Minibinder design against an AbrB/MazE/SpoVT family protein

The target was a Bacillaceae protein containing an AbrB/MazE/SpoVT family DNA-binding domain, and the sequence used may represent only part of it. Its site combined a strand near the N terminus, nearby loops and the C-terminal tail. All structures and outcomes here came from computer prediction, without experimental checks.

Target sequence: MIFYKKISKTGQINLPKEICTELNLIDGEYLFIYKHQNSIVIEKQHENVTFNQCIFRNGKVSIPVELRKLTDITQNTLLEVQNKKSNEKIIITPVKDKLLS

Starting binder, 93 residues: GYRQILRVAQRIRAAFLEVVRRNPEIDKDLAEDIDFVFRFLEEAARRGASYDDIKALVKSIIGIMEEAEDQRKYFIGVIRRLRDLLRLIDSLQ

Computed backbone of the complex, before any changes:
Amino acid sequence: MIFYKKISKTGQINLPKEICTELNLIDGEYLFIYKHQNSIVIEKQHENVTFNQCIFRNGKVSIPVELRKLTDITQNTLLEVQNKKSNEKIIITPVKDKLLS
Amino acid sequence: GYRQILRVAQRIRAAFLEVVRRNPEIDKDLAEDIDFVFRFLEEAARRGASYDDIKALVKSIIGIMEEAEDQRKYFIGVIRRLRDLLRLIDSLQ
């Protein structure tokens, strides 16, 4: 399932409630967050435990400035948010050509 | 087809903006998040994006409104009209 969201001026994004429920995200837990190609990936587990983490709180996560710079995400960027159930990952992709093709 | 979707989306957005104007207690960041997706919905309709992509945008607006907890009550009428838009799009497929 796919959802569209906007990042806040402080770098926070509200994760869709349906995705949070399906991945059984718990308020206050730390999630791994990293860049993969042109997307940001958020997941509960990762084999490299030295990867950056973000806190999931009140339905939100903060996307680190470094990742926002690498993906060119600003307050004017529409973000596509989806879960991959097979891998239990949340994929956040800046919308560019997908809605225009 | 797309011209009808755009016209309906524009009318619903106008109704949404009137709700925001009449109810200044609505969280401004919430209203901006909603209006941001409305603008992309209109652009998607203008450019002829797939009906599935347009429906996903409409559903996302509904989702933001329904997840708004205490403020959801202001958007009940707008949500109904957005669901009507989903039915319109379904009828065009």

The binder faced the site with helices 2 and 3. From helix 2, D33 formed a salt bridge with target K6, and F36 lay against target K6, N76, T77 and L78. From helix 3, A56, L57 and S60 met target Y4. Each step was compared with the working design, the best obtained up to then. Replacements always refer to binder residues.

Step 1. A49->S/D53->Q/E67->Y changed a loop residue that grazed target L99, a helix 3 residue resting on that leucine, and a helix 3 glutamate that salt-bridged target K5 and contacted target K17 and its backbone. The calculation disfavored the combination, and it was dropped. The variant could not be placed reliably on the target. Losing two negative charges against a lysine-rich partner may have hurt, but no single replacement could be blamed.

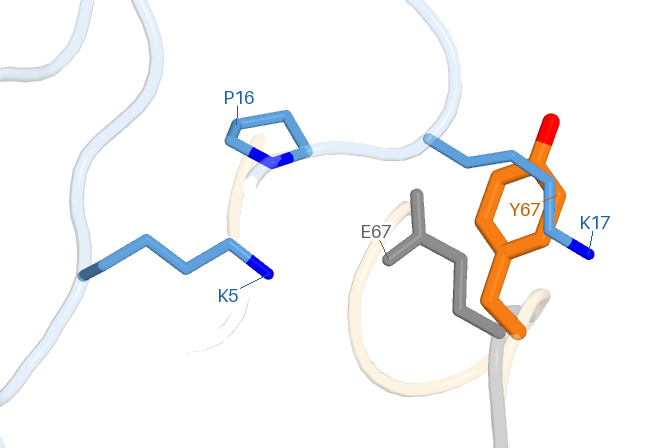
E67->Y is overlaid on the earlier pose near target K5, P16 and K17, with the old side chain gray, the new one orange and target residues blue. The close-ups each come from a single predicted structure, whose polar contacts are dashed; the discussion ignores those that don't recur across predictions.

Step 2. F40->N replaced a helix 2 aromatic ring that leaned on target L78. The modelled interaction got stronger, and N40 was kept. Asparagine still reached target L78, while binder E67 lost its salt bridge to target K5. A smaller, polar side chain may have fitted this spot more easily, though the contacts did not explain the gain.

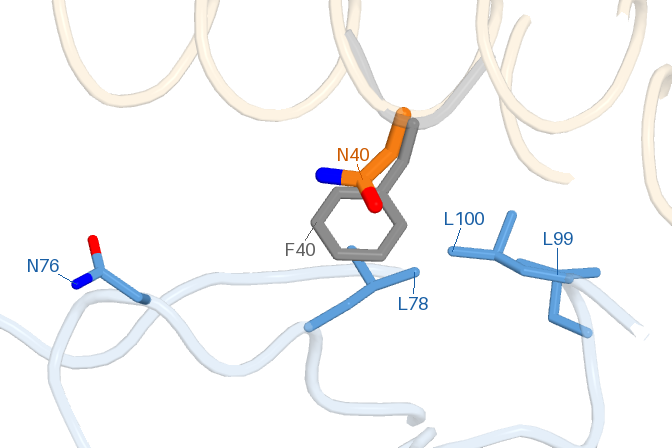
F40->N is shown with target N76, L78, L99 and L100.

Step 3. E67->R reversed the charge of the residue that lay against target K17 and hydrogen-bonded to its backbone. This variant was predicted to bind far more weakly and was discarded. No dependable binding arrangement emerged. Repulsion from target K5 and K17 was a possible contributor in this particular background.

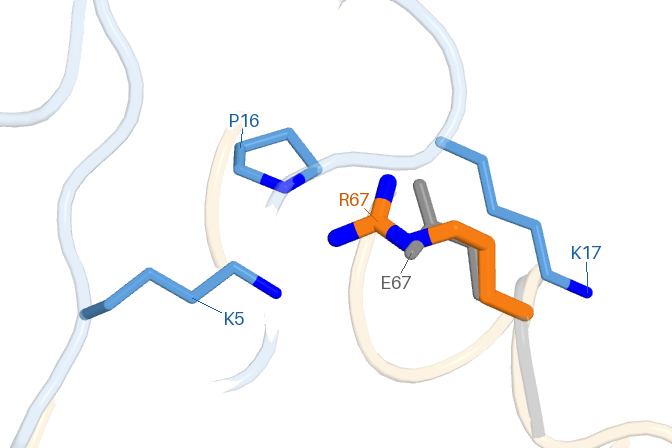
E67->R is overlaid on the earlier pose beside target K5, P16 and K17.

Step 4. D53->E lengthened the acidic side chain touching target L99. The score was essentially unchanged, so D53 stayed. Glutamate only brushed target Y4, and binder R47 lost contact with target L100. At this stage, those contacts with the tail apparently mattered little.

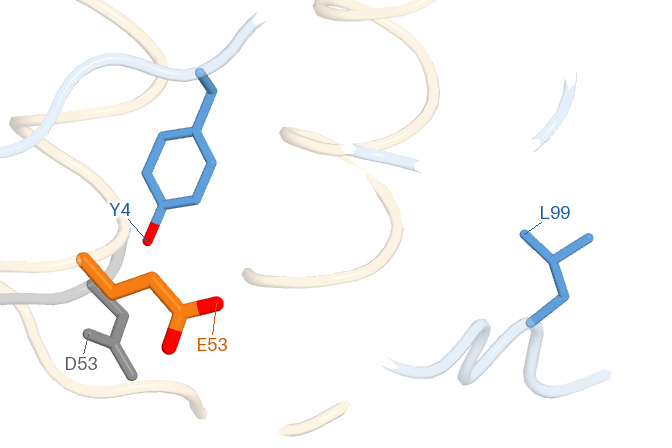
D53->E is shown with target Y4 and L99.

Step 5. V37->F enlarged a helix 2 residue that only just reached target Y4. The calculation favored it, and F37 joined the working design. The ring contacted target Y4, K5, K6 and L78, probably filling nonpolar space that valine had left open. Binder D29 gained a salt bridge to target K9, and binder D53 gained packing and a hydrogen bond with target Y4. Meanwhile, binder S60 lost its packing against that tyrosine, and binder E67 its hydrogen bond to the target K17 backbone.

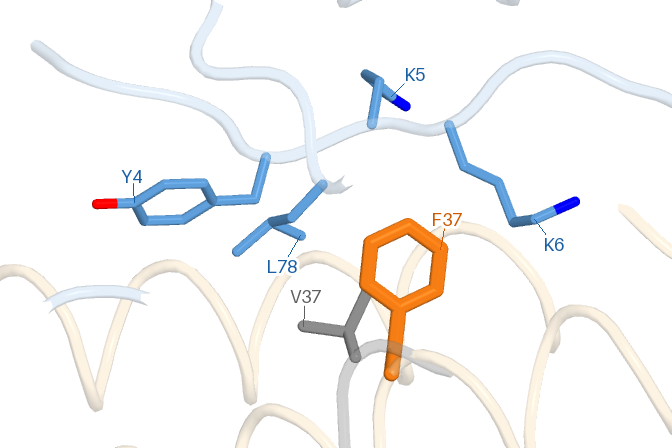
V37->F is shown among target Y4, K5, K6 and L78.

Step 6. I64->T put a small polar group at a helix 3 position with no consistent target contact. Predicted binding stayed about level, and I64 was retained. Threonine made no lasting contact either, which suggested that the position lay outside the interface.

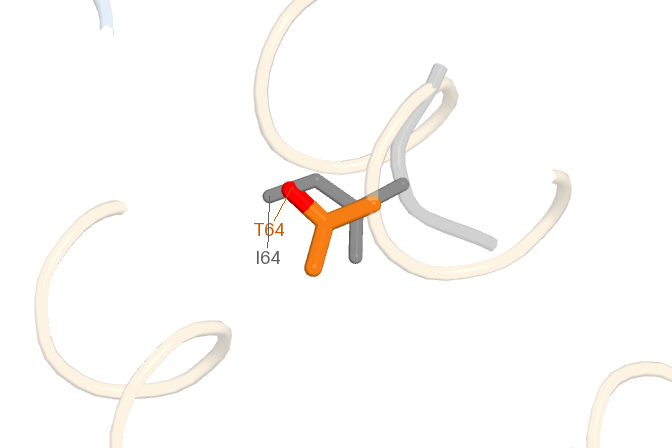
I64->T is shown with no target residue close enough to draw.

Step 7. R47->L/A49->V/E67->T altered the helix 2 arginine that met target L100, along with residues in glancing contact with target L99 and K17, respectively. The modelled interaction hardly changed, and none was adopted. Binder L47 and V49 both settled against target L99, while binder T67 had no regular partner. Gains and losses may have cancelled, but their separate effects were unknown.

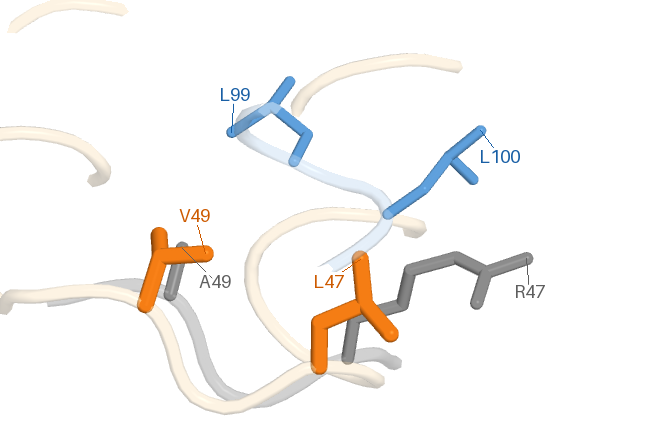
R47->L and A49->V are shown with target L99 and L100.

Step 8. A56->K extended a helix 3 residue that sat against target Y4. The result was inferior by the score, and alanine remained. Lysine touched both target I2 and Y4, but binder D53 no longer lay against the tyrosine. In this background, the added reach may not have made up for disturbing a neighbor.

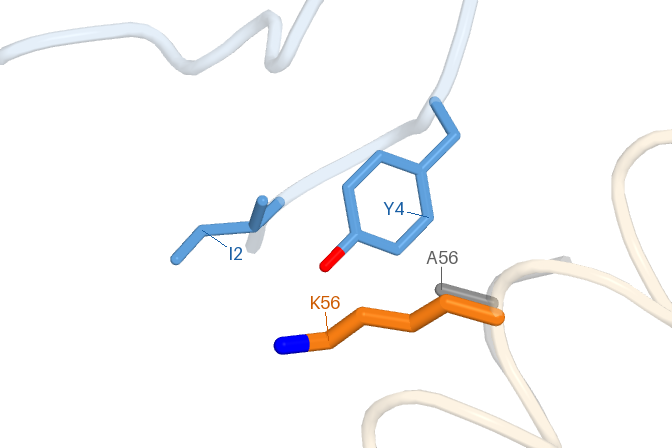
A56->K is shown with target I2 and Y4.

Step 9. E67->S removed the acid that now only skimmed target K17. Binding was predicted to be weaker, so the replacement was rejected. Serine formed no persistent contact. Loss of a loose charge attraction might have contributed, though the combination containing T67 had removed the same charge without a net cost.

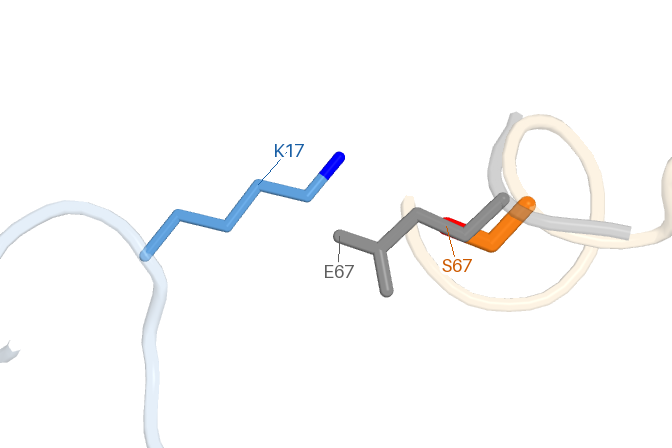
E67->S is shown beside target K17.

Step 10. E67->R was tried again, now with binder F37 present and the glutamate only lightly touching target K17. The calculation had no real preference, and E67 stayed. Arginine sat close to the like charge of target K5 without an evident penalty. The contrast with step 3 suggested that F37 had made the interface less dependent on this position, and that charge alone did not explain its behavior.

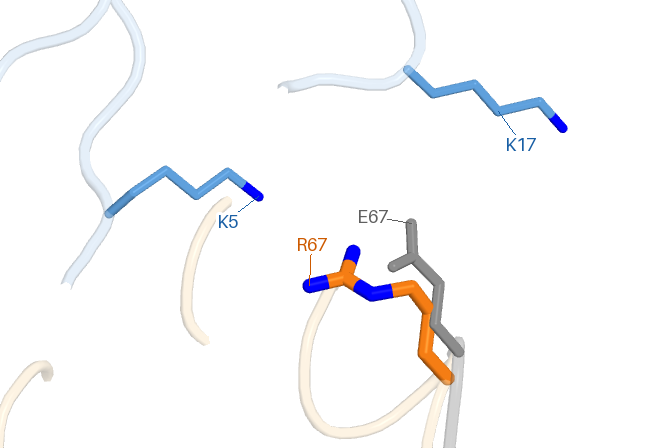
E67->R is shown with target K5 and K17.

Step 11. N40->H/E43->K/E67->D changed the residue against target L78, a helix 2 glutamate grazing target K98, and the glutamate near target K17. Together they were superior by the score, and all three were carried forward. Binder H40 kept the contact with target L78, binder K43 lay against target L100, and binder D67 salt-bridged target K17. Binder R47 also gained a hydrogen bond to the target D97 backbone. A closer hold on both the tail and the lysine may have helped, but the credit could not be divided.

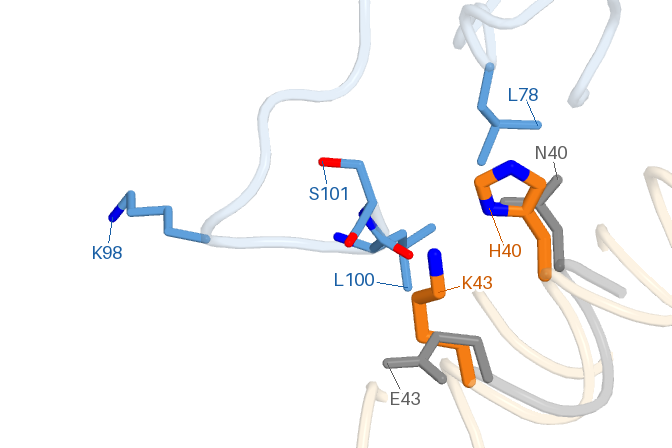
N40->H and E43->K are shown with target L78, K98, L100 and S101.

Step 12. G63->S added a side chain at a helix 3 position that had no regular target partner. The modelled interaction was much the same, and glycine remained. Serine made only a fleeting contact with target K5, presumably too little to matter.

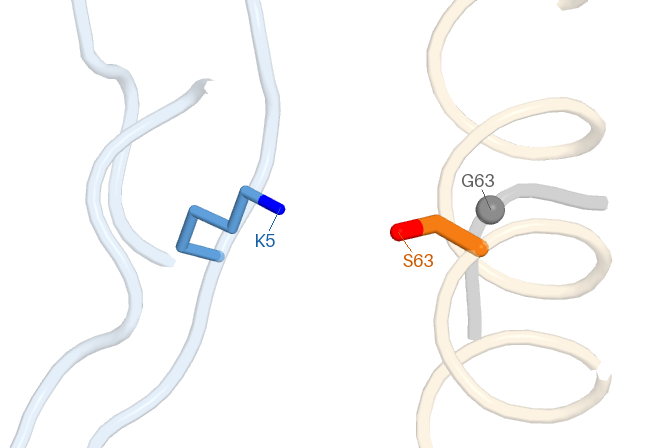
G63->S is shown near target K5.

Step 13. A44->V added bulk to a helix 2 residue lacking any sustained target contact. This was disfavored by the calculation and set aside. Valine gained no contact, so the interface offered no explanation. Its branched side chain suits helices less well than alanine and may have strained the binder itself.

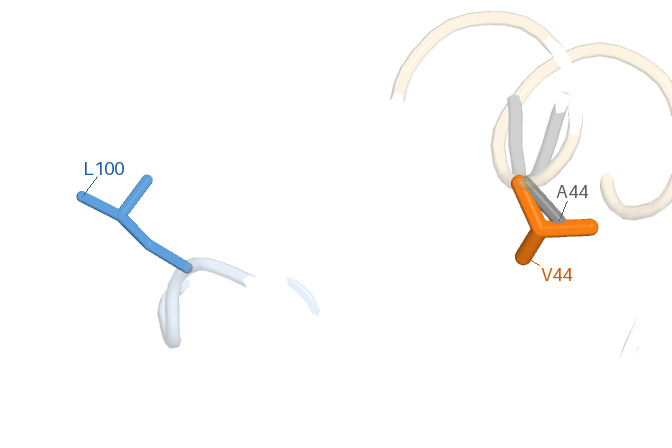
A44->V is shown near target L100.

Step 14. I64->T was repeated on the newer working design, where isoleucine still did not engage the target. Predicted binding again showed no real change, and I64 stayed. Threonine remained out of contact, and binder R47 lost its hydrogen bond to the target D97 backbone, apparently at little cost.

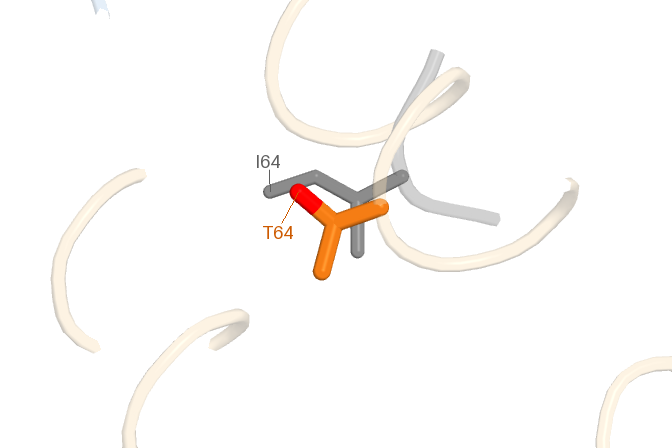
I64->T is shown without any target residue in drawing range.

Step 15. A56->K returned to the alanine against target Y4, now with binder H40, K43 and D67 in place. The variant was predicted to bind more tightly and became the working design. Lysine again contacted target I2 and Y4. Binder R47 moved its hydrogen bond from the backbone of target D97 to that of K98 and met target L99, while binder D53 approached the like charge of target D97. Since lysine had the same partners as in step 8, the opposite outcome probably reflected its altered surroundings.

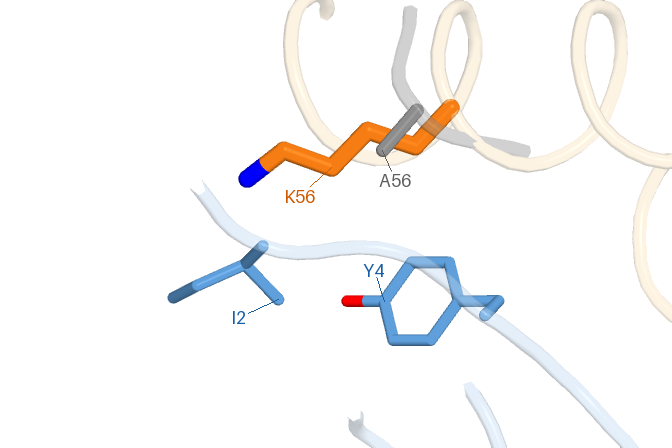
A56->K is shown alongside target I2 and Y4.

Step 16. D29->N/K56->M/S60->A removed a helix 2 salt bridge to target K9, the lysine against target I2 and Y4, and the serine hydrogen-bonded to the target Y4 backbone. The modelled interaction became much weaker, and the set was abandoned. The prediction gave no trustworthy placement of the binder. Losing two polar anchors at once was a plausible cause, but no replacement was tested alone.

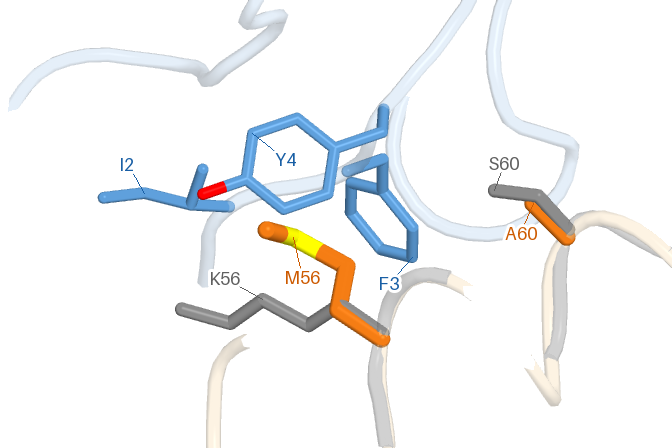
K56->M and S60->A are overlaid on the earlier pose with target I2, F3 and Y4.

Step 17. F37->L trimmed the ring that spanned target Y4, K5, K6 and L78. Leucine was favored by the calculation and kept. It contacted only target Y4, and the binder lost the links from D29 to target K9 and the hydrogen bond from D53 to target Y4. In exchange, binder H40 reached target S101, binder S60 regained packing against target Y4, and binder D67 hydrogen-bonded to the target K17 backbone. Leucine may have supplied enough nonpolar bulk while letting the helices seat better.

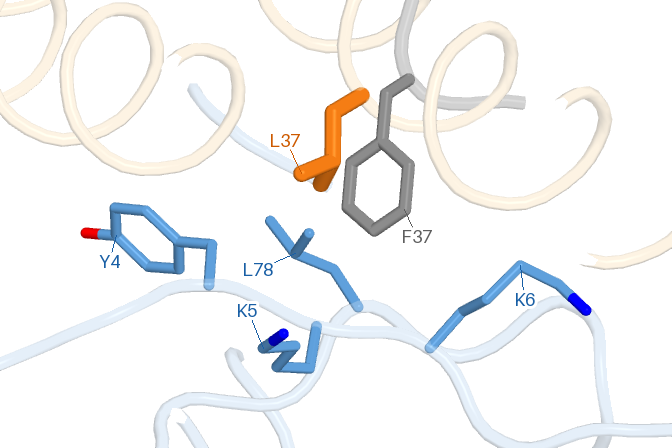
F37->L is shown with target Y4, K5, K6 and L78.

Step 18. L57->M exchanged a helix 3 leucine resting on target Y4 for a more flexible side chain. The two were about equal by the score, so L57 remained. Methionine kept the contact, suggesting that either nonpolar shape served.

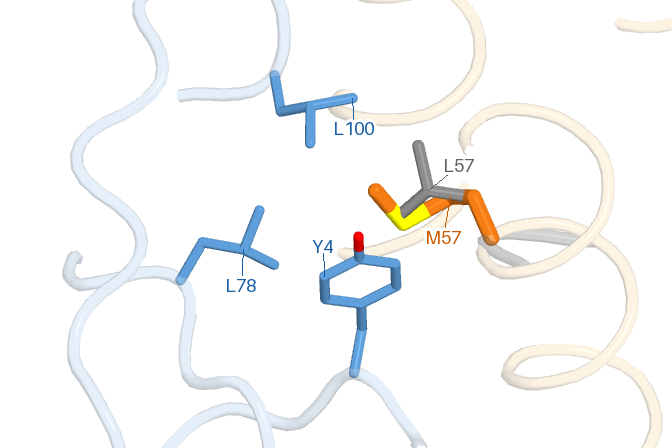
L57->M is shown with target Y4, L78 and L100.

Step 19. D53->E was revisited, with the aspartate now against target L100 and close to target D97. Much weaker binding was predicted, and D53 was retained. Glutamate merely brushed target Y4. Binder H40 lost its hydrogen bond to the target L100 backbone and its contact with target S101, and binder R47 left target L99. The extra length, tolerated in step 4, probably disrupted a tail interface that had since become more important.

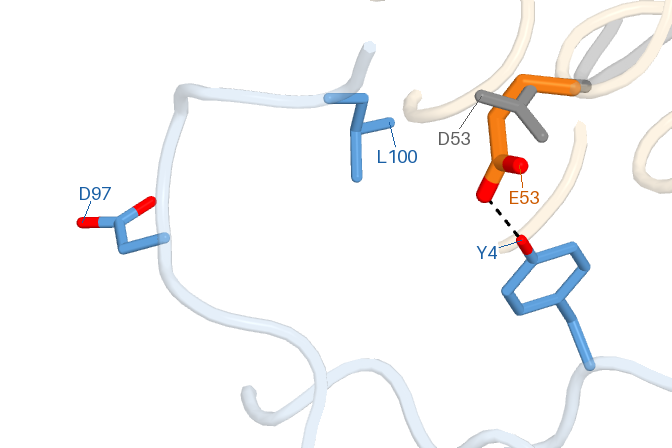
D53->E is shown with target Y4, D97 and L100.

The best design came from step 17 and carried V37->L/F40->H/E43->K/A56->K/E67->D relative to the start. It was predicted to bind far more tightly than the starting design, with a confidently modelled interface.

Final binder: GYRQILRVAQRIRAAFLEVVRRNPEIDKDLAEDIDFLFRHLEKAARRGASYDDIKKLVKSIIGIMEDAEDQRKYFIGVIRRLRDLLRLIDSLQ

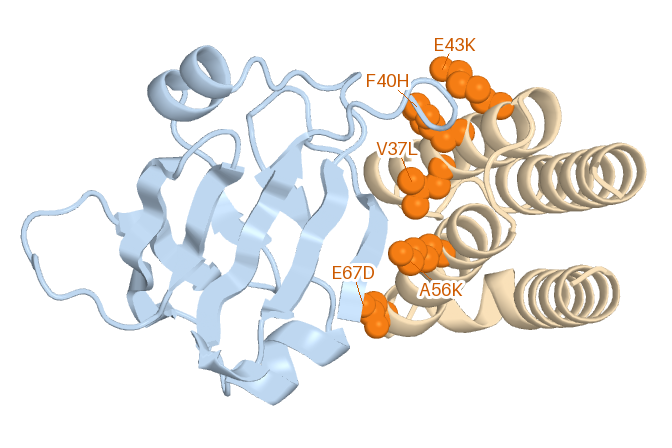
The final complex shows the target in pale blue, the binder in pale orange and side chains differing from the start as orange spheres.

The predictions favored a binder that surrounded target Y4 and held the C-terminal tail. Around the tyrosine, they favored a medium-sized nonpolar residue at binder position 37, leucine or methionine at 57, and lysine at 56, though only in the later background. Binder S60 supplied a hydrogen bond to the tyrosine's backbone. Binder D33 paired with target K6, and binder F36 covered target K6, N76 and L78, but neither was varied.

Along the tail, the preferred design used binder H40 against target L78, L100 and S101, binder K43 against target S101, and binder R47 against target K98 and L99. A short aspartate at binder position 53 met target L100, and another at 67 met target K17. H40, K43 and D67 were supported only as a group.

The calculations argued against valine at binder position 44, serine or arginine at 67, glutamate at 53 once the tail was closely held, and changing D29, K56 and S60 together. More contacts at one residue did not guarantee a better prediction, and the same replacement could fare differently after other positions had changed.